Client: The target is a WXG100 family type VII secretion target from Priestia: MNLLSLNPEELENAASILKKEASSLQNLRQDFKTLFDQEHSWKTSSRKEFNETALTFLKTIDTKVDEVNEKSTYLKNLAEQARLAQAKEKLKQEQT

The starting binder is an antibody Fv: VH: QVQLQQSGPELVKPGASVKISCKASGYDFLTKDISWVKQRPGEGPEWIGRIDPSNGETSSTGKFKDKATLTADKSSNTAYIHLSSLTSEDSAVYFCARLQYKYVMYYWGQGTTLTVSS VL: DIQMTQSPASLSASVGEAVTITCRLSENVDNGLAWYQQKQGKSPQLLVYRASIVQEGVPSRFSGSGSGTQFSLKINSLQPEDFGTYYCQHYYKGLSTFGGGTKLEIK

Co-folded model of the target and the binder:
């Protein structure tokens, strides 16, 4: 990876967008959880299968939220590395 | 805030069994696996296994297959490790941790000291 | 079974120095490796996961590198609070293993 050719501000902006998307997924997840909890009054022979499917869906969303946040953290890490490398290069050139 | 609160220290005799608890709060207990780690004094941590609290599925290393049984109680948001046929080699601190991405342990319990003494 | 060797077993360094700890495995685990710091009497604390991603809240002087069979944790400009024991952890086919540890002491 050529750190000198990266744009740290663009990486930071992308990381911020991903964090906002993770928050949106978390909100959707919470809305579904609320609806799932309200189903206490719904009784059918399919209730067990519905509960298992709902829990699988919640686990899937939680995994996706975690993955998006991980990518956001990676981009922030990369932006910091790029800023450091570019600052070192600028200082080196100023000394010449 | 995600917290894992473990039960207090245990002093037991050889040959007995013990059950250590790990109560989870601050997140949906059923959506994340719990792992258990053993650490003897002066030694590094040893991974015991993990449990999926939503369905009770477990995996563990062969060393602990007949020693440790992992369970979870959905109604109390509590994971358990049951240790059987205790010997002095089982004296250690036992930690629970919440798993992320199958193996990453960011949230840990405070540890439970087990002493097996004659 | 995957053999895992963490080195050095102990290390003395002064505040302000840079240190590197390595973890070598007998088989390729891609990026399935994490680094932890443990203080006496405390649980391990996550520093780095997926070989190179520094956990939020961990100081930027910590960095991880490597892939496959050889991994390193580097601490630039060591601080007093960095002394303790460091462990690598790998994940492979449903199982995890911790390395033997590196005790980092003040020189």
């Amino acid at each position: 990876m050529n750190l000198l050719s990266l744009n740290p501000e663009e990486l930071e902006n992308a990381a911020s967008i991903l964090k906002k998307e993770a928050s949106s997924l978390q909100n959707l997840r919470q809305d579904f959880k609320t609806l799932f909890d309200q189903e206490h009054s719904w009784k059918t022979s399919s209730r067990k299968e519905f509960n298992e499917t709902a829990l699988t869906f919640l686990k899937t969303i939680d995994t996706k939220v975690d993955e998006v946040n991980e990518k956001s953290t990676y981009l922030k890490n990369l932006a910091e590395q790029a800023r450091l490398a570019q600052a070192k290069e600028k200082l080196k050139q100023e000394q010449t | 805030q995600v917290q894992l609160q473990q039960s207090g220290p245990e002093l037991v005799k050889p040959g007995a069994s013990v059950k250590i608890s790990c109560k989870a709060s601050g997140y949906d207990f059923l959506t994340k696996d719990i792992s258990w780690v053993k650490q003897r004094p002066g030694e590094g941590p040893e991974w015991i296994g993990r449990i999926d609290p939503s369905n009770g599925e477990t995996s563990s290393t062969g060393k602990f297959k007949d020693k440790a049984t992992l369970t979870a109680d959905k109604s109390s948001n509590t994971a358990y490790i049951h240790l059987s046929s205790l010997t002095s080699e089982d004296s250690a601190v036992y930690f629970c941790a919440r798993l992320q991405y199958k193996y990453v342990m960011y949230y840990w319990g405070q540890g439970t000291t087990l002493t097996v003494s004659s | 079974d995957i053999q895992m060797t963490q080195s050095p077993a102990s290390l003395s360094a002064s505040v302000g120095e840079a240190v590197t700890i390595t973890c070598r495995l007998s088989e390729n685990v891609d990026n399935g490796l994490a680094w932890y710091q443990q203080k006496q009497g405390k649980s391990p604390q996550l520093l780095v996961y997926r070989a190179s991603i520094v956990q939020e809240g961990v100081p930027s002087r910590f960095s991880g590198s490597g892939s496959g069979t050889q991994f390193s944790l580097k601490i630039n400009s060591l601080q007093p609070e960095d002394f303790g024991t460091y462990y690598c952890q790998h994940y492979y086919k449903g199982l995890s293993t911790f390395g033997g540890g590196t005790k980092l002491e003040i020189k």

Where do they meet?

Consultant: Along the target's helices. VH covers a stretch including the target's Arg29, Leu55, Lys59, Asp62 and Asp66, while VL reaches its Lys19 and the stretch from Glu70 to Glu80. Numbering is sequential along each chain, with no antibody scheme applied. Every structure and outcome here comes from computation, not measurement.

Client: Tighter or looser binding with tyrosine in place of VH Asp52?

Consultant: Much looser, as predicted. Asp52, in CDR-H2, forms a salt bridge with the target's Lys59. Tyrosine is bulky and uncharged, so it probably cannot serve that lysine, though this design has no reliable pose to inspect. The starting design remains the running best.

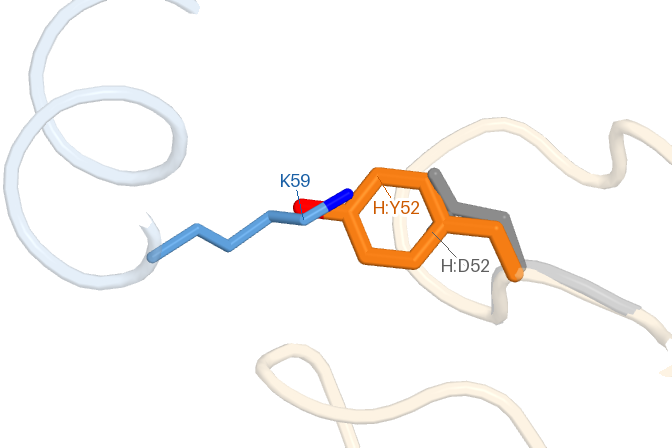
Tyrosine in place of VH Asp52, overlaid on the earlier pose near target Lys59, with the old side chain gray, the new one orange and target residues blue. Here and below, any dashes link polar atoms that lie close in one sampled model; some don't hold up in repeat predictions, and the text doesn't count them.

Client: True or false: asparagine in place of VH Tyr101, with phenylalanine in place of VL Tyr49, weakens binding.

Consultant: False, predicted binding strengthens. In CDR-H3, Tyr101 lies against the target's Glu67, whereas Asn101 rests on its Asp66 and hydrogen-bonds to Glu70. A small amide plausibly suits this acidic patch. Framework residue Phe49 keeps the contact with Glu70 and adds the target's Thr73. Neither mutation can take sole credit, and both enter the running best.

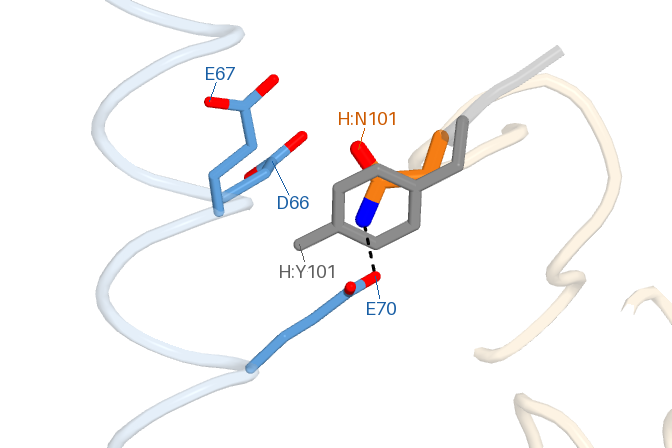
Asparagine in place of VH Tyr101, with target Asp66, Glu67 and Glu70.

Client: Would you expect arginine in place of VH Lys32 to loosen the hold?

Consultant: No, it is predicted to tighten it. Either residue at this CDR-H1 position forms a salt bridge with the target's Asp66, but arginine's broad guanidinium group may engage the carboxylate better. Nearby, VH Thr31 gains a hydrogen bond to the target's Arg29 while losing some packing on its Asp62. Arg32 joins the running best.

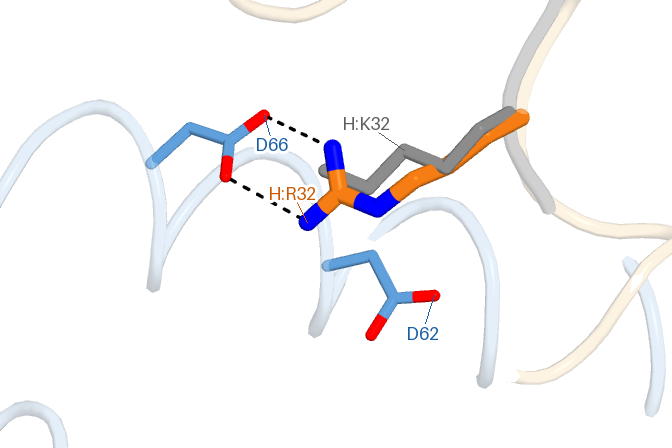
Arginine in place of VH Lys32, with target Asp62 and Asp66.

Client: Give a verdict on histidine in place of VL Arg50 and tyrosine in place of VL Glu56: tighter, looser or the same?

Consultant: Looser, by prediction. In CDR-L2, Arg50's salt bridge with the target's Glu70 gives way to a hydrogen bond from histidine. Glu56 pairs with the target's Lys19 and Lys76, but tyrosine only grazes Thr73 and Lys76. Losing these charge pairs probably outweighs the hydrogen bonds that CDR-H3 gains to the target's Asp66. Neither mutation is kept.

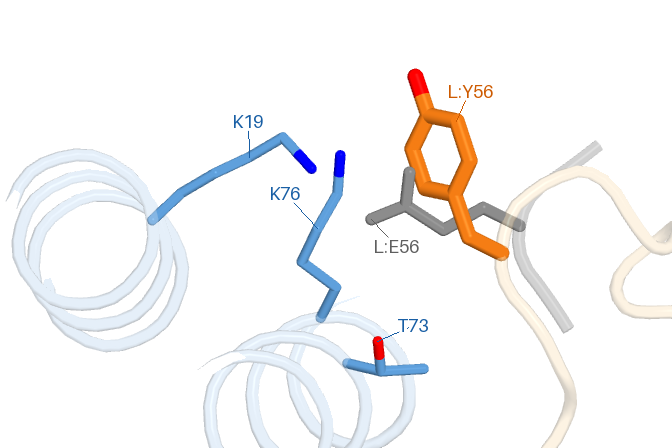
Tyrosine in place of VL Glu56, with target Lys19, Thr73 and Lys76.

Client: Could you tell me whether phenylalanine in place of VH Ser54 is likely to hurt the interaction?

Consultant: Yes, it likely hurts. Ser54, in CDR-H2, touches the target's Leu55 and hydrogen-bonds to its Lys59. Phenylalanine keeps the leucine contact, and VH Leu30 settles against Leu55 too, but the ring has no hydroxyl for the lysine. That bond seems worth more than extra hydrophobic contact, and serine stays.

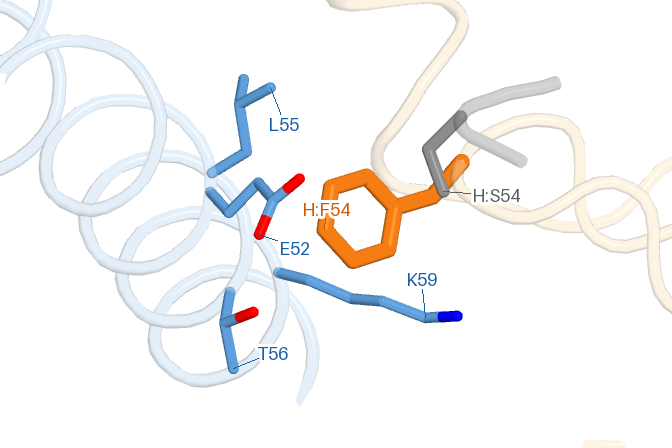
Phenylalanine in place of VH Ser54, with target Glu52, Leu55, Thr56 and Lys59.

Client: Tighter or looser with arginine in place of VH Ser54, tyrosine in place of VL Ile53 and histidine in place of VL Val54?

Consultant: Far looser in the prediction. Arg54 hydrogen-bonds to the target's Thr56 instead of Lys59. In CDR-L2, Tyr53 keeps the target's Tyr74 but trades Thr73 for Lys71, and His54 touches its Asn77 without the backbone hydrogen bond valine makes. VL Glu56 also loses the target's Lys76, although VH Asp33 gains a salt bridge with Lys59. The larger side chains may unsettle the fit, and all are dropped.

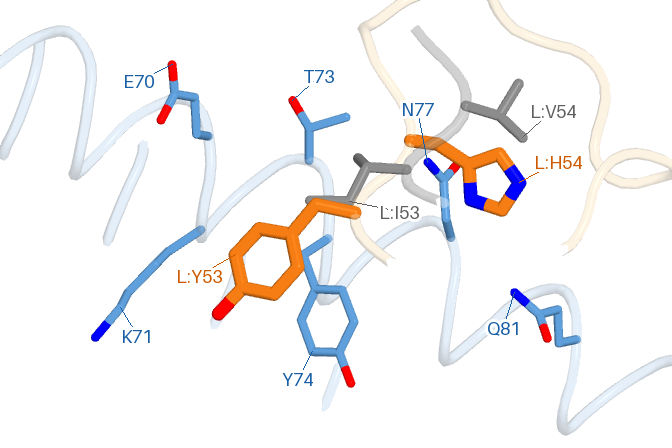
Tyrosine in place of VL Ile53 and histidine in place of VL Val54, with target Glu70, Thr73, Tyr74 and Asn77.

Client: True or false: asparagine in place of VH Asp52, isoleucine in place of VL Phe49 and tyrosine in place of VL Ile53 make a weaker binder.

Consultant: True, a much weaker one as modelled. Asn52 reduces the salt bridge with the target's Lys59 to a neutral hydrogen bond. Ile49 still meets the target's Glu70, while Tyr53 keeps Tyr74 but loses Thr73. The missing charge is a suspect, given the earlier tyrosine at VH 52, but the blame cannot be divided. The running best stands.

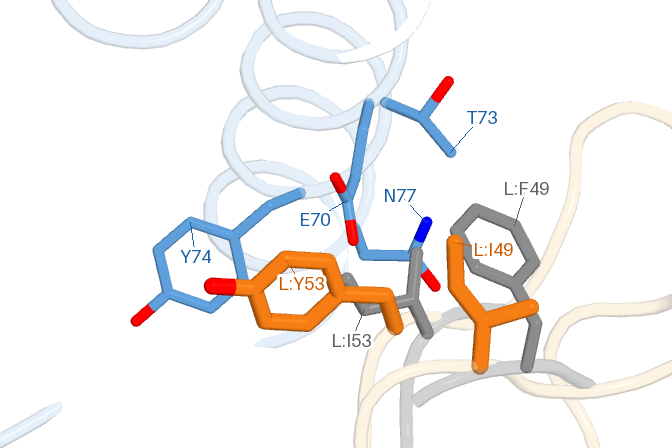
Tyrosine in place of VL Ile53 and isoleucine in place of VL Phe49, with target Glu70, Thr73, Tyr74 and Asn77.

Client: Would you expect histidine in place of VH Thr31, with asparagine in place of VL Phe49, to loosen the hold?

Consultant: Yes, the predicted hold loosens sharply. Like threonine, His31 hydrogen-bonds to the target's Arg29 and Asp62 and sits against its Leu58 and Lys59. Asn49 replaces the ring's packing on the target's Glu70 with a hydrogen bond. Losing that ring may matter, but the contacts do not explain so large a drop. Neither mutation carries forward.

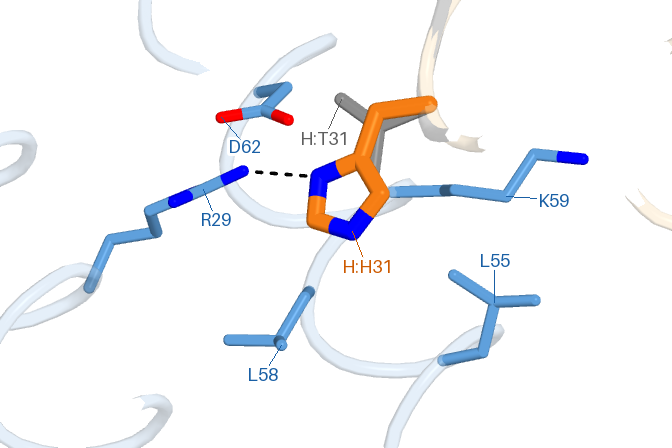
Histidine in place of VH Thr31, with target Arg29, Leu58, Lys59 and Asp62.

Client: What is the verdict on serine in place of VH Arg32 and asparagine in place of VH Ser54?

Consultant: Much looser predicted binding. Ser32 is short and neutral, and the salt bridge with the target's Asp66 disappears with no lasting contact to replace it. Asn54 stays against the target's Leu55 but, though polar, misses the hydrogen bond to Lys59. Both losses plausibly contribute, so Arg32 and Ser54 remain.

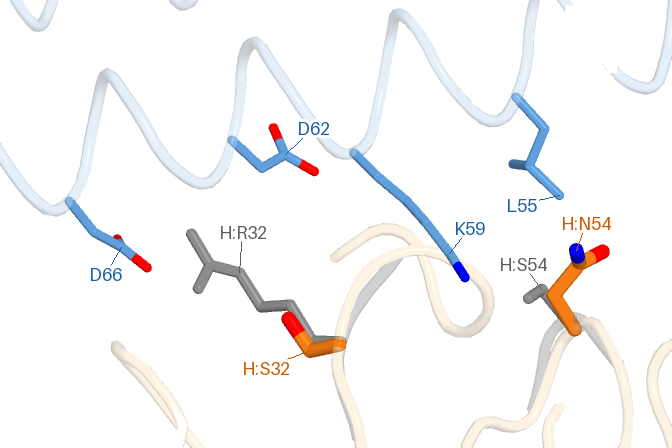
Asparagine in place of VH Ser54 and serine in place of VH Arg32, with target Leu55, Lys59, Asp62 and Asp66.

Client: Are glutamate in place of VH Asp28, alanine in place of VH Thr31 and phenylalanine in place of VL Ile53 likely to hurt?

Consultant: Yes, the prediction is that they hurt badly. In the running best, Asp28 of CDR-H1 pairs with the target's Arg29 and Lys33, Thr31 bonds to its Arg29 and Asp62, and Ile53 lies against its Thr73 and Tyr74. Alanine lacks threonine's hydroxyl, and the other mutations add bulk, but without a trustworthy pose any cause is a guess. All are discarded.

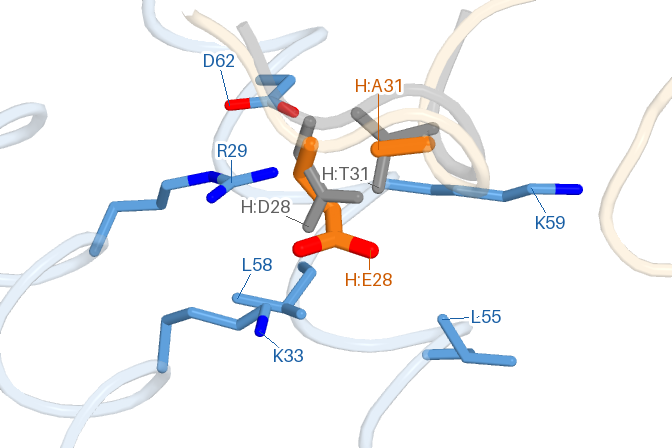
Alanine in place of VH Thr31 and glutamate in place of VH Asp28, with target Arg29, Lys33, Leu58, Lys59 and Asp62.

Client: Tighter or looser with phenylalanine in place of VH Asp28 and tyrosine in place of VH Asn101?

Consultant: Neither, really, as predicted. Phe28 gives up the salt bridges with the target's Arg29 and Lys33 and simply leans on Lys33. Asn101 only brushes the target's Asp66 and Glu70 in the running best, whereas Tyr101 presses against them and makes a backbone hydrogen bond to Asp66. A gain may offset a loss here. The running best is unchanged.

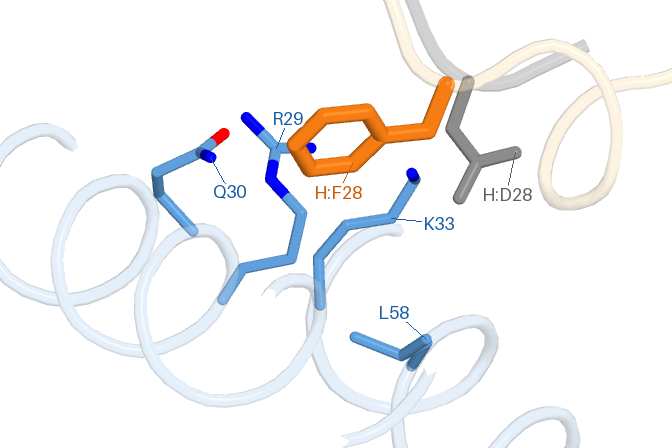
Phenylalanine in place of VH Asp28, with target Arg29, Gln30, Lys33 and Leu58.

Client: True or false: serine in place of VH Asp28, with phenylalanine in place of VH Leu30, weakens binding.

Consultant: True, computed binding is weaker. Ser28 offers the target's Arg29 a hydrogen bond but no charge. Leu30 scarcely reaches the target, while Phe30 nestles against its Lys33, Leu55 and Leu58. Meanwhile, VH Thr31 loses its bond to Arg29 and VH Ser54 its contact with Leu55. The new packing apparently fails to cover these losses, and neither mutation is kept.

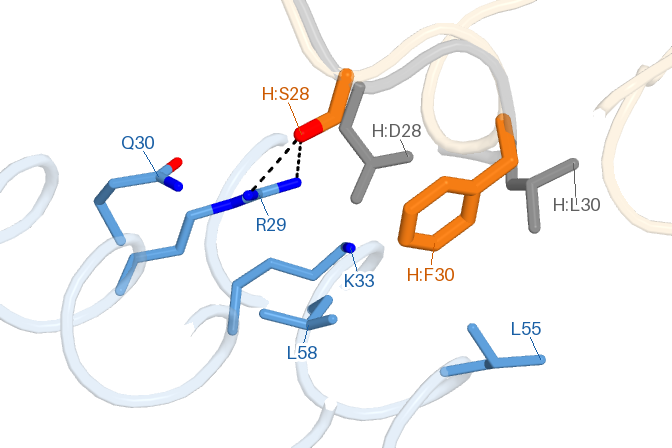
Phenylalanine in place of VH Leu30 and serine in place of VH Asp28, with target Arg29, Lys33, Leu55 and Leu58.

Client: Would you expect leucine in place of VH Val104, tyrosine in place of VL Gly32 and tyrosine in place of VL Phe49 to loosen the hold?

Consultant: No, the modelled hold tightens. VH 104, in CDR-H3, and VL 32, in CDR-L1, make no consistent target contact before or after. Tyr49 restores the starting residue and rests on the target's Glu70, as phenylalanine does. VH Asn101 gains backbone-mediated hydrogen bonds with the target's Asp66, so the mutations may help indirectly by positioning CDR-H3. Together they enter the running best.

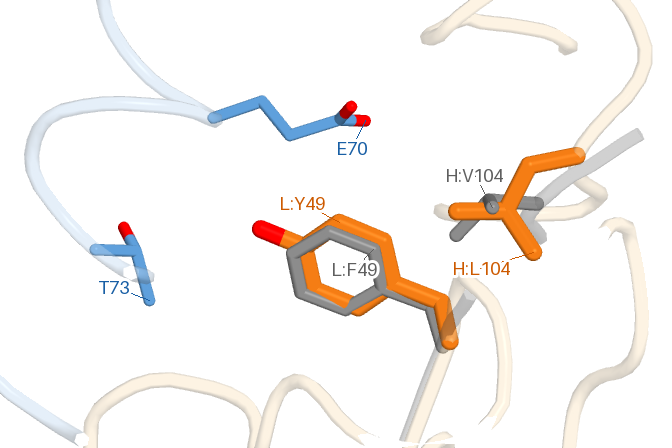
Tyrosine in place of VL Phe49 and leucine in place of VH Val104, with target Glu70 and Thr73.

Client: Your verdict on glycine in place of both VH Gln100 and VH Lys102?

Consultant: Far looser, going by the prediction. Position 100 only skims the target's Asp66 either way, and 102 has no stable contact. Between them, however, Asn101 loses its hydrogen bond to Asp66's backbone. Glycines may leave CDR-H3 too flexible to present that residue well. The running best keeps Gln100 and Lys102.

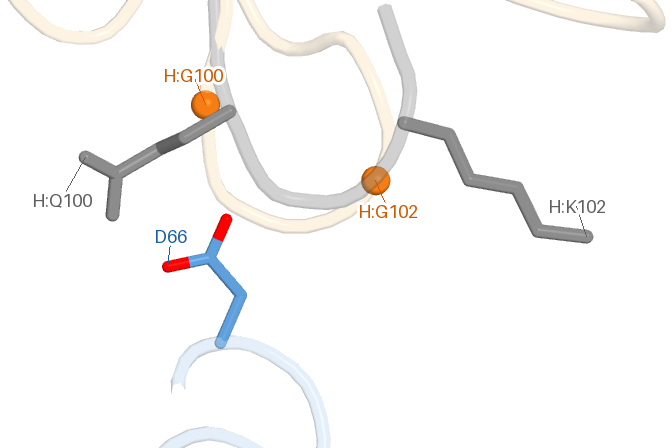
Glycine in place of VH Gln100 and VH Lys102, with target Asp66.

Client: Are tyrosine in place of VH Leu30, glutamate in place of VH Thr31 and threonine in place of VL Val54 likely to hurt the interaction?

Consultant: Yes, they are predicted to hurt greatly. Beforehand, Leu30 makes only glancing contact, Thr31 bonds to the target's Arg29 and Asp62, and Val54's backbone bonds to its Asn77. Glutamate could repel Asp62, but no dependable pose emerges to check that. None is adopted.

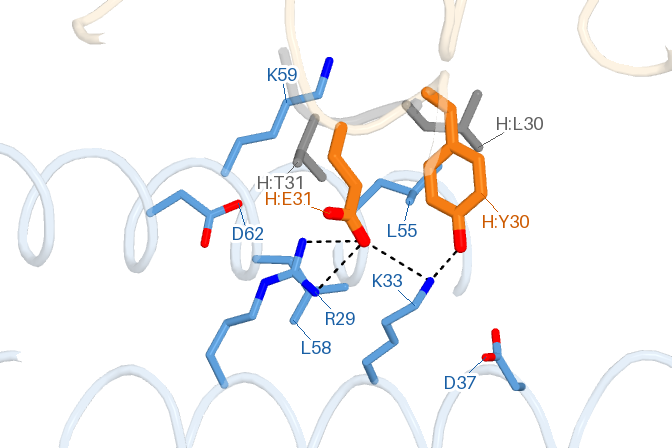
Glutamate in place of VH Thr31 and tyrosine in place of VH Leu30, with target Arg29, Leu55, Leu58, Lys59 and Asp62.

Client: Which design is best overall?

Consultant: The one with VH Arg32, Asn101 and Leu104, plus VL Tyr32, with VL 49 back at tyrosine. Its interface is confidently modelled, and its predicted binding is far better than the starting design's.

Its sequence is: VH: QVQLQQSGPELVKPGASVKISCKASGYDFLTRDISWVKQRPGEGPEWIGRIDPSNGETSSTGKFKDKATLTADKSSNTAYIHLSSLTSEDSAVYFCARLQNKYLMYYWGQGTTLTVSS VL: DIQMTQSPASLSASVGEAVTITCRLSENVDNYLAWYQQKQGKSPQLLVYRASIVQEGVPSRFSGSGSGTQFSLKINSLQPEDFGTYYCQHYYKGLSTFGGGTKLEIK

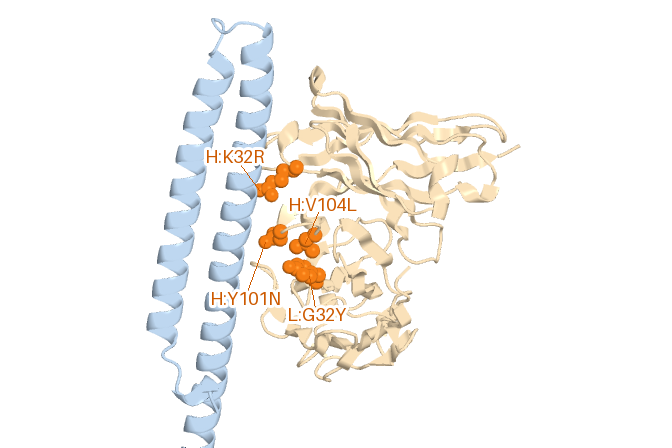
The whole final complex, with the target pale blue, the binder pale orange and side chains that differ from the start as orange spheres.

Client: So what does this target want from a binder?

Consultant: The predictions favor matching its charges along the helices. The clearest cases, from single mutations, are arginine at VH 32 for the target's Asp66, and aspartate at VH 52 with a small hydroxyl at VH 54 for its Lys59.

Designs with combined mutations give less certain support to VL Arg50 and an aromatic ring at VL 49 for the target's Glu70, VL Glu56 for its Lys19 and Lys76, and VH Thr31 between its Arg29 and Asp62. VH Asp28 suits the target's Arg29 and Lys33, though one design does as well without it. At VH 101, either asparagine or tyrosine can engage the target's Asp66 and Glu70.

The predictions lean against aromatic replacements for VL Ile53, glycines flanking VH 101, and giving up the bonds to the target's Lys59 for extra bulk.